Scientist: The target is a PemK/MazF family toxin from a type II toxin-antitoxin system: MNNKYELGDIVWVKNILNKQSSININHLFVIISNNGEAIPVEYFGFVVSSNLSKSKFNSKFEYNEPLNKSSSNHLIKDSIVKCDVPYNIKSSEINYKIGSVDIEDLLRFLNSYKKFLKSN

The starting binder is a nanobody: QVQLQESGGGLVQAGGSLRLSCAASGTFSRFNPFGWYRQAPGKQREWVAGIFFPVFTVYADFVKGRFTISRDNAKNTVFLQMNSLKPEDTAVYYCNRKIGGGEEPLPPWGKGTQVTVSS

Where do they meet?

Colleague: The site spans the target's helix from Leu110 to Lys118, strand residues including Ser33, Phe44 and Asn88, and nearby loops. Numbering runs sequentially along each chain, without an antibody scheme. All structures and outcomes here are computed predictions, not measurements.

Scientist: What happens to affinity when I99Y is introduced into the binder?

Colleague: Predicted affinity falls. The binder's Ile99, in CDR3, only grazes target Phe116, yet the tyrosine mutant cannot be placed reliably. That light contact doesn't explain the loss.

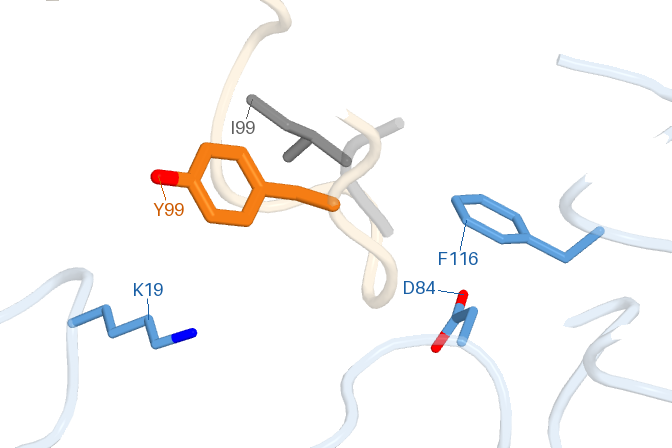
I99Y, with the old side chain gray, the new one orange, and target Lys19, Asp84 and Phe116 blue. Dashes in these pictures mark polar contacts in a single prediction; only those that persist from model to model count as bonds in the text.

Scientist: What does I99L do to binding?

Colleague: It weakens predicted binding, again leaving the pose uncertain. Leucine matches isoleucine in size, so shape may matter here. The starting design remains the baseline, the best so far, against which each mutant is compared.

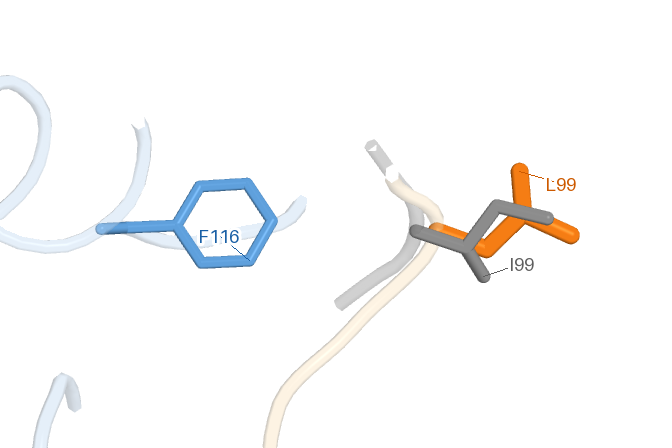
I99L overlaid on the baseline pose, beside target Phe116.

Scientist: Should the combination of R30S, F31D and F53N be avoided?

Colleague: No, it boosts predicted binding and becomes the baseline. In CDR1, Ser30 trades arginine's salt bridge with target Glu42 for a hydrogen bond to target Asn88. The binder's Phe31 lay against target Glu42, Phe44 and Asn88. Aspartate keeps the latter two, adding a salt bridge to target Lys19 and backbone-mediated hydrogen bonds with Lys19 and Asn88. In CDR2, Asn53 hydrogen-bonds to target Ser33, which phenylalanine only brushed. Polar partners seem to suit this patch, though no single substitution can be credited.

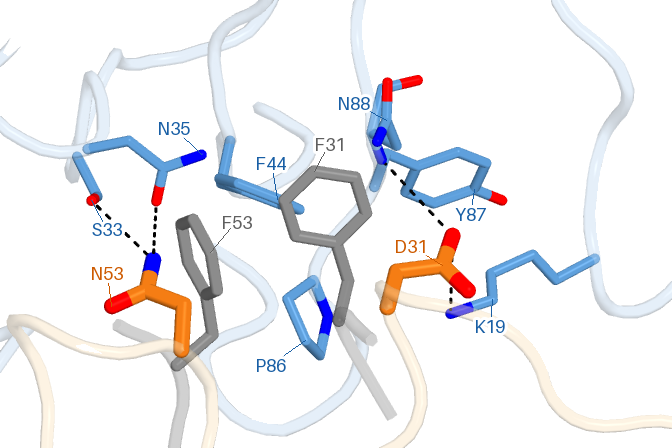
F31D and F53N, with target Lys19, Ser33, Phe44 and Asn88.

Scientist: How does affinity respond to F52L?

Colleague: It is predicted to rise, and this mutant becomes the baseline. In CDR2, leucine rests against target Phe44, Pro86 and Tyr113, just as phenylalanine did, while binder Asp31 gains packing against target Lys19. The smaller side chain may fit this hydrophobic patch more comfortably.

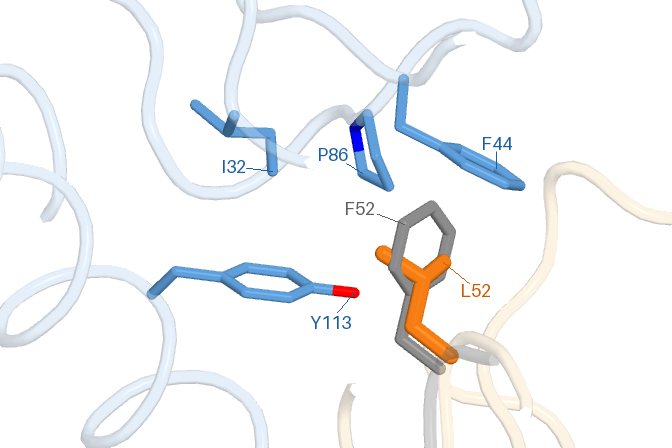
F52L among target Ile32, Phe44, Pro86 and Tyr113.

Scientist: What do S30E, F56A and G101D together do to binding?

Colleague: They greatly weaken it in the prediction, and no dependable pose emerges. In the baseline binder, Ser30 skims target Phe44 and Asn88, Phe56 lies along the target helix, and the Gly101 backbone hydrogen-bonds to target Gln20 and Asp84. Losing the ring or bringing an acid near Asp84 could each hurt, but their effects aren't separated.

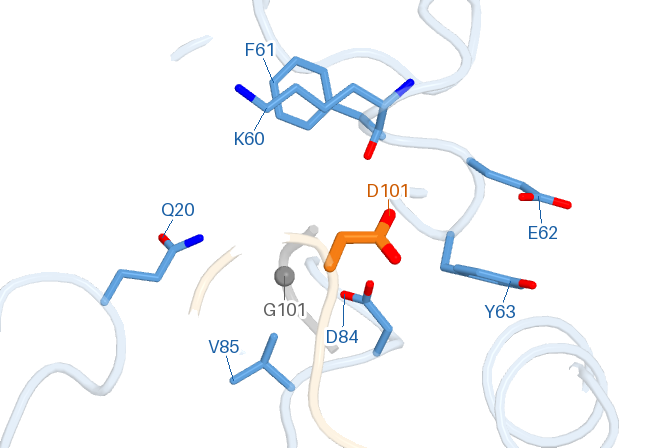
G101D overlaid on the baseline pose, near target Gln20, Asp84 and Val85.

Scientist: Should V55G be avoided?

Colleague: Yes, predicted binding drops. Val55 in CDR2 sits against target Asn35 and Gly36, whereas glycine makes no lasting contact. Binder Asp31 also shifts its packing from target Lys19 to Phe44. Engaging the target's Asn35 loop probably takes a side chain.

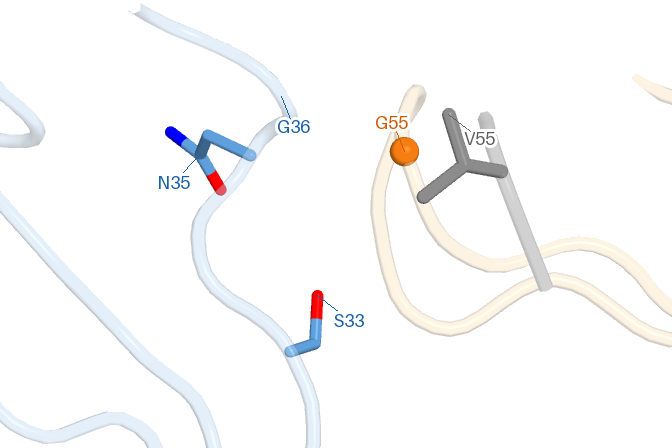
V55G beside target Ser33, Asn35 and Gly36.

Scientist: What happens to affinity with K98H?

Colleague: Computed affinity falls sharply. Lys98 in CDR3 lies against target Phe116 and Leu117, and hydrogen-bonds to target Ser119 and the Phe116 backbone. Histidine keeps the packing but loses those bonds, perhaps lacking lysine's reach. Binder Asp31 also loses its salt bridge to target Lys19, and a new one between binder Asp61 and target Lys118 doesn't compensate.

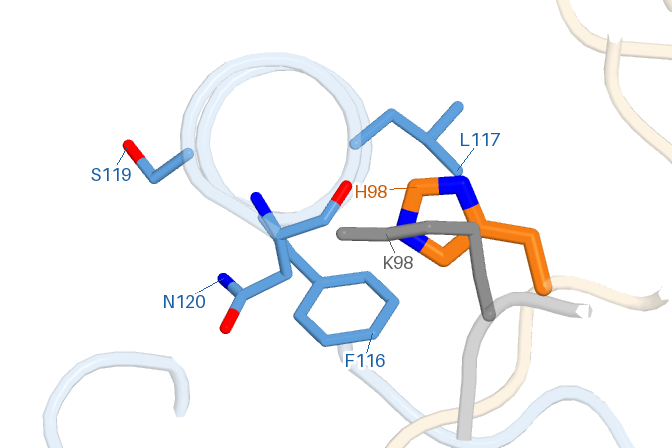
K98H with target Phe116, Leu117, Ser119 and Asn120.

Scientist: What does F56Y do to binding?

Colleague: It weakens modelled binding. Phe56 in CDR2 touches target Leu110, Tyr113, Lys114 and Leu117, but tyrosine retains only Leu110 and Tyr113. The added hydroxyl may keep the ring from settling on this largely nonpolar surface.

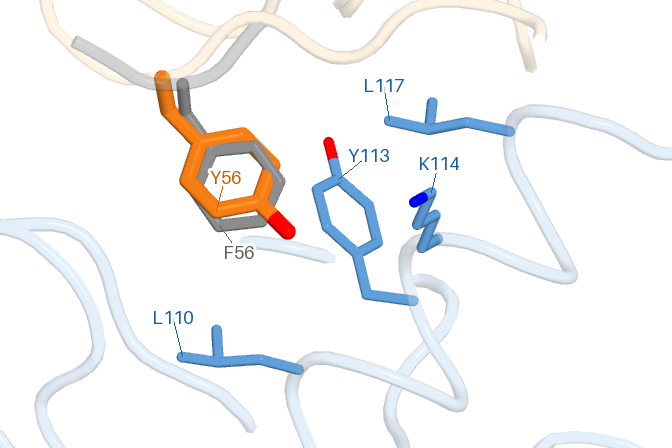
F56Y with target Leu110, Tyr113, Lys114 and Leu117.

Scientist: Is N53Y one to avoid?

Colleague: Yes, predicted binding drops steeply. Binder Asn53 hydrogen-bonds to target Ser33 and Asn35, whereas tyrosine merely grazes target Phe44. Binder Val55 also loses contact with target Asn35 and Gly36. This spot seems to favor a compact polar group over a ring.

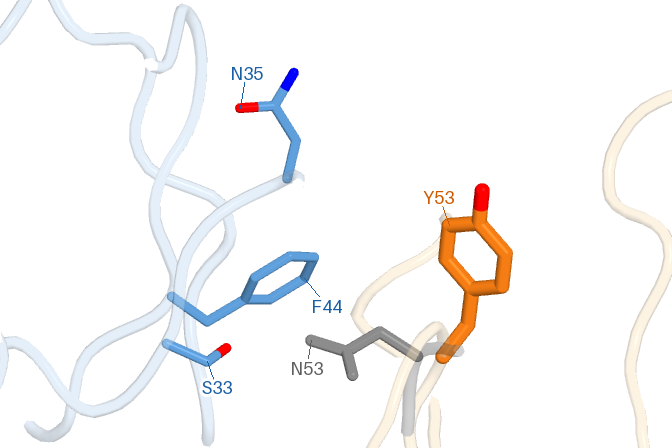
N53Y near target Ser33, Asn35 and Phe44.

Scientist: What happens to affinity when N53I, F56D and G100F come together?

Colleague: It is predicted to fall a long way, with no trustworthy pose. On the binder, isoleucine cannot make Asn53's side-chain hydrogen bonds, aspartate puts a charge where Phe56 met the target helix, and phenylalanine adds bulk where Gly100 skimmed target Asp84, Val85 and Phe116. Any of these could contribute.

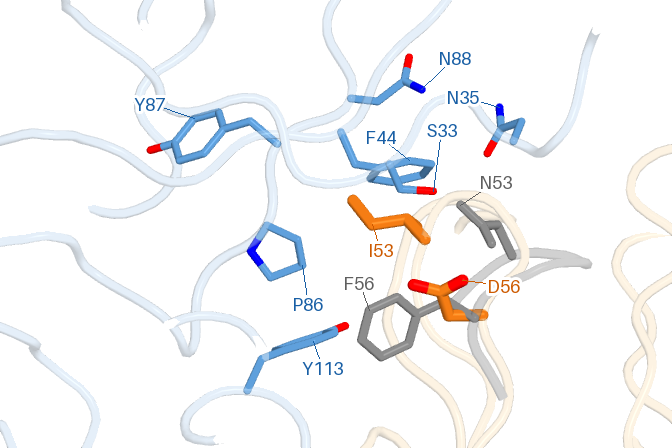
N53I and F56D overlaid on the baseline pose, with target Ser33, Asn35, Phe44 and Tyr113.

Scientist: What does L52V do to binding?

Colleague: It greatly weakens predicted binding. Valine still touches target Phe44, Pro86 and Tyr113, so the contacts don't account for so large a loss. Binder Asp31 shifts its packing from target Lys19 to Phe44, hinting that the interface adjusts around the shorter side chain.

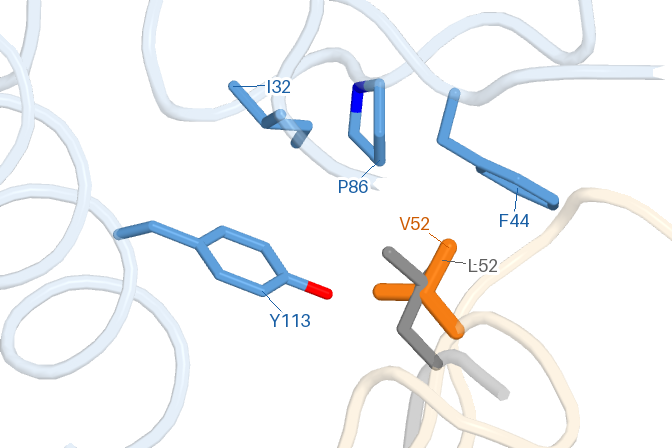
L52V among target Ile32, Phe44, Pro86 and Tyr113.

Scientist: Should a mutant with L52F, V58I and K98H be avoided?

Colleague: Yes, computed binding drops heavily and the pose becomes uncertain. It undoes the favorable leucine and includes the histidine that hurts alone. Binder Val58 rests against target Lys114 and Leu117, but the effect of isoleucine there can't be isolated.

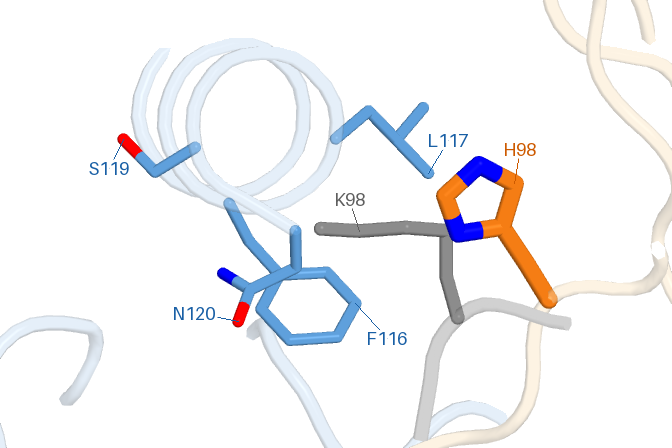
K98H in the combined mutant, with target Phe116, Leu117, Ser119 and Asn120.

Scientist: How does affinity change with K98V?

Colleague: Predicted affinity falls steeply, and the binder has no reliable placement. Valine is short and lacks an amino group, so it presumably cannot replace lysine's hydrogen bonds to target Phe116 and Ser119.

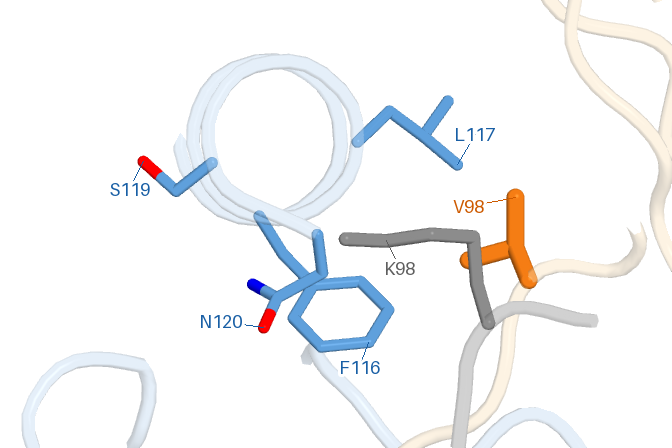
K98V with target Phe116, Leu117, Ser119 and Asn120.

Scientist: What does F56L do to binding?

Colleague: Binding is expected to weaken. Leucine touches target Ser33 but gives up phenylalanine's contacts along the target helix. Hydrophobicity alone seems insufficient to cover that surface.

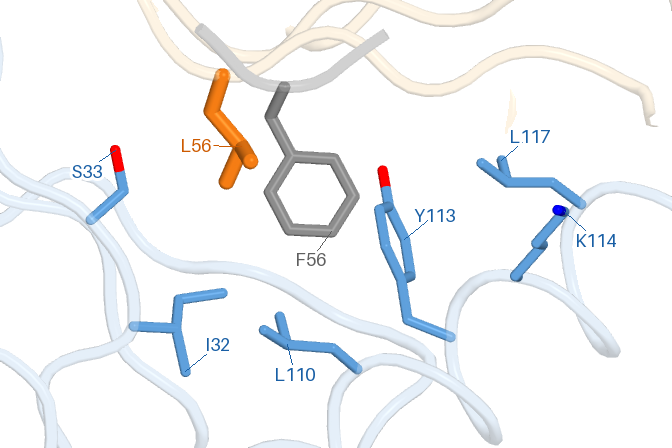
F56L with target Ser33, Leu110, Tyr113, Lys114 and Leu117.

Scientist: Should L52Y be avoided?

Colleague: Yes, predicted binding drops sharply. Tyrosine keeps leucine's packing partners and adds a hydrogen bond to target Asn88. However, binder Asn53 loses its bond to target Ser33, and binder Val55 leaves target Gly36. The larger ring may displace its neighbors, costing more than the new bond brings.

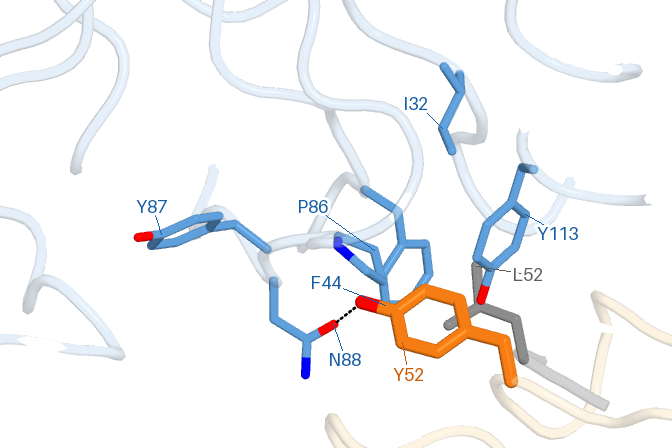
L52Y with target Phe44, Pro86, Asn88 and Tyr113.

Scientist: What happens to affinity with V55D?

Colleague: Predicted affinity rises, making this the baseline. Valine simply leaned on target Asn35 and Gly36, whereas aspartate hydrogen-bonds to their backbones and to target Ser33. A carboxylate can accept bonds from backbone NH groups and a hydroxyl, which likely explains the gain. Elsewhere, binder Trp47 gains a backbone hydrogen bond to target Asn120, while binder Lys98 loses its bond to target Phe116.

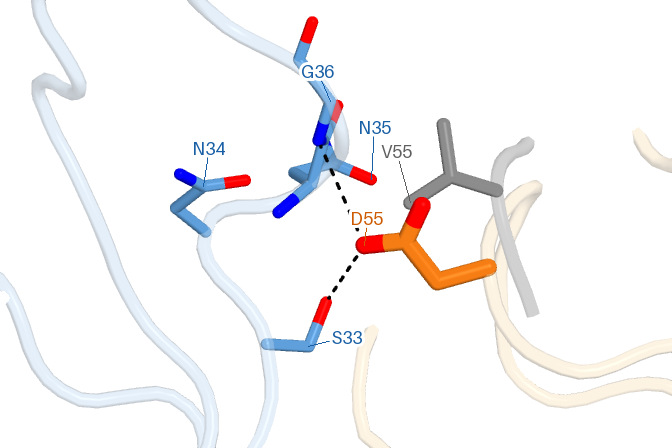
V55D beside target Ser33, Asn34, Asn35 and Gly36.

Scientist: What does G101W do to binding?

Colleague: It severely weakens modelled binding, leaving no convincing pose. The backbone of Gly101 in CDR3 hydrogen-bonds to target Gln20, Lys82 and Asp84. That close approach probably leaves no room for tryptophan.

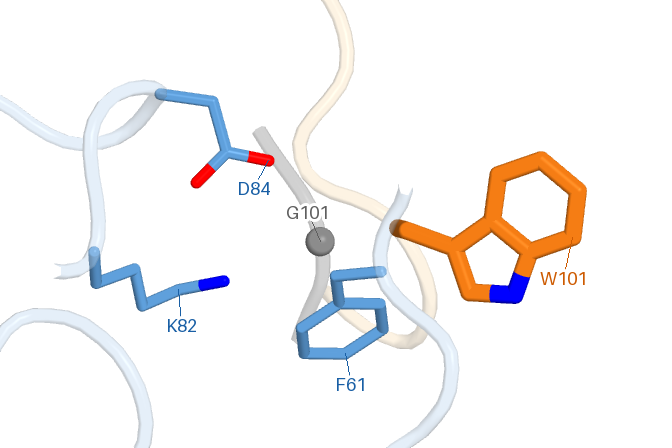
G101W overlaid on the baseline pose, near target Phe61, Lys82 and Asp84.

Scientist: Is K98G one to avoid?

Colleague: Yes, predicted binding drops greatly, and the pose is unresolved. Glycine removes the side chain that, in this baseline, lies against target Phe116 and Leu117 and bonds to the Leu117 and Ser119 backbones. As with histidine and valine, losing the long-reaching amino group is a plausible cause.

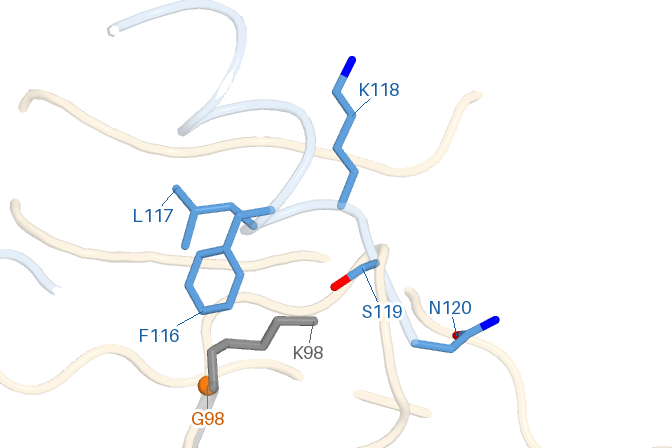
K98G overlaid on the baseline pose, with target Phe116 through Asn120.

Scientist: What happens to affinity with I99V?

Colleague: It holds about steady in the prediction, so the baseline keeps isoleucine. Both residues only brush target Phe116. Unlike leucine and tyrosine, both branch at the beta carbon, which may help shape CDR3.

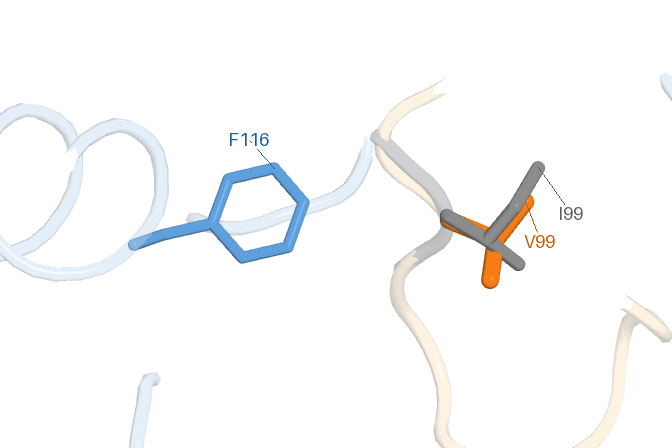
I99V beside target Phe116.

Scientist: Which design comes out best overall?

Colleague: The one carrying R30S, F31D, F52L, F53N and V55D, which has a confidently modelled interface and is predicted to bind far better than the start: QVQLQESGGGLVQAGGSLRLSCAASGTFSSDNPFGWYRQAPGKQREWVAGILNPDFTVYADFVKGRFTISRDNAKNTVFLQMNSLKPEDTAVYYCNRKIGGGEEPLPPWGKGTQVTVSS

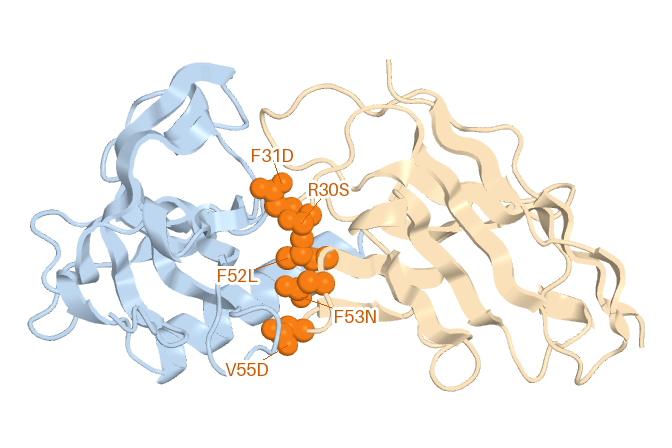
The final complex, with the target pale blue, the binder pale orange, and side chains that differ from the start as orange spheres.

Scientist: So what does this target want from a binder?

Colleague: The predictions favor closely fitted hydrophobic contacts bordered by small polar residues. Binder Leu52 suits target Phe44, Pro86 and Tyr113, while binder Phe56 meets the target helix. The binder's Pro33, Trp47 and Val58 also touch that helix, though none is varied alone.

On the polar side, they favor binder Asn53 and Asp55 facing the target's Ser33 to Gly36 stretch, and binder Asp31 facing target Lys19, although support for Asp31 comes only from a combined mutant. In CDR3, they favor Lys98 reaching the end of the target helix, isoleucine or valine at 99, and Gly101 bringing its backbone close to target Asp84.

They argue against valine or aromatic rings at binder position 52, tyrosine at 53, glycine at 55, tyrosine or leucine at 56 or 99, shorter side chains at 98, and tryptophan at 101.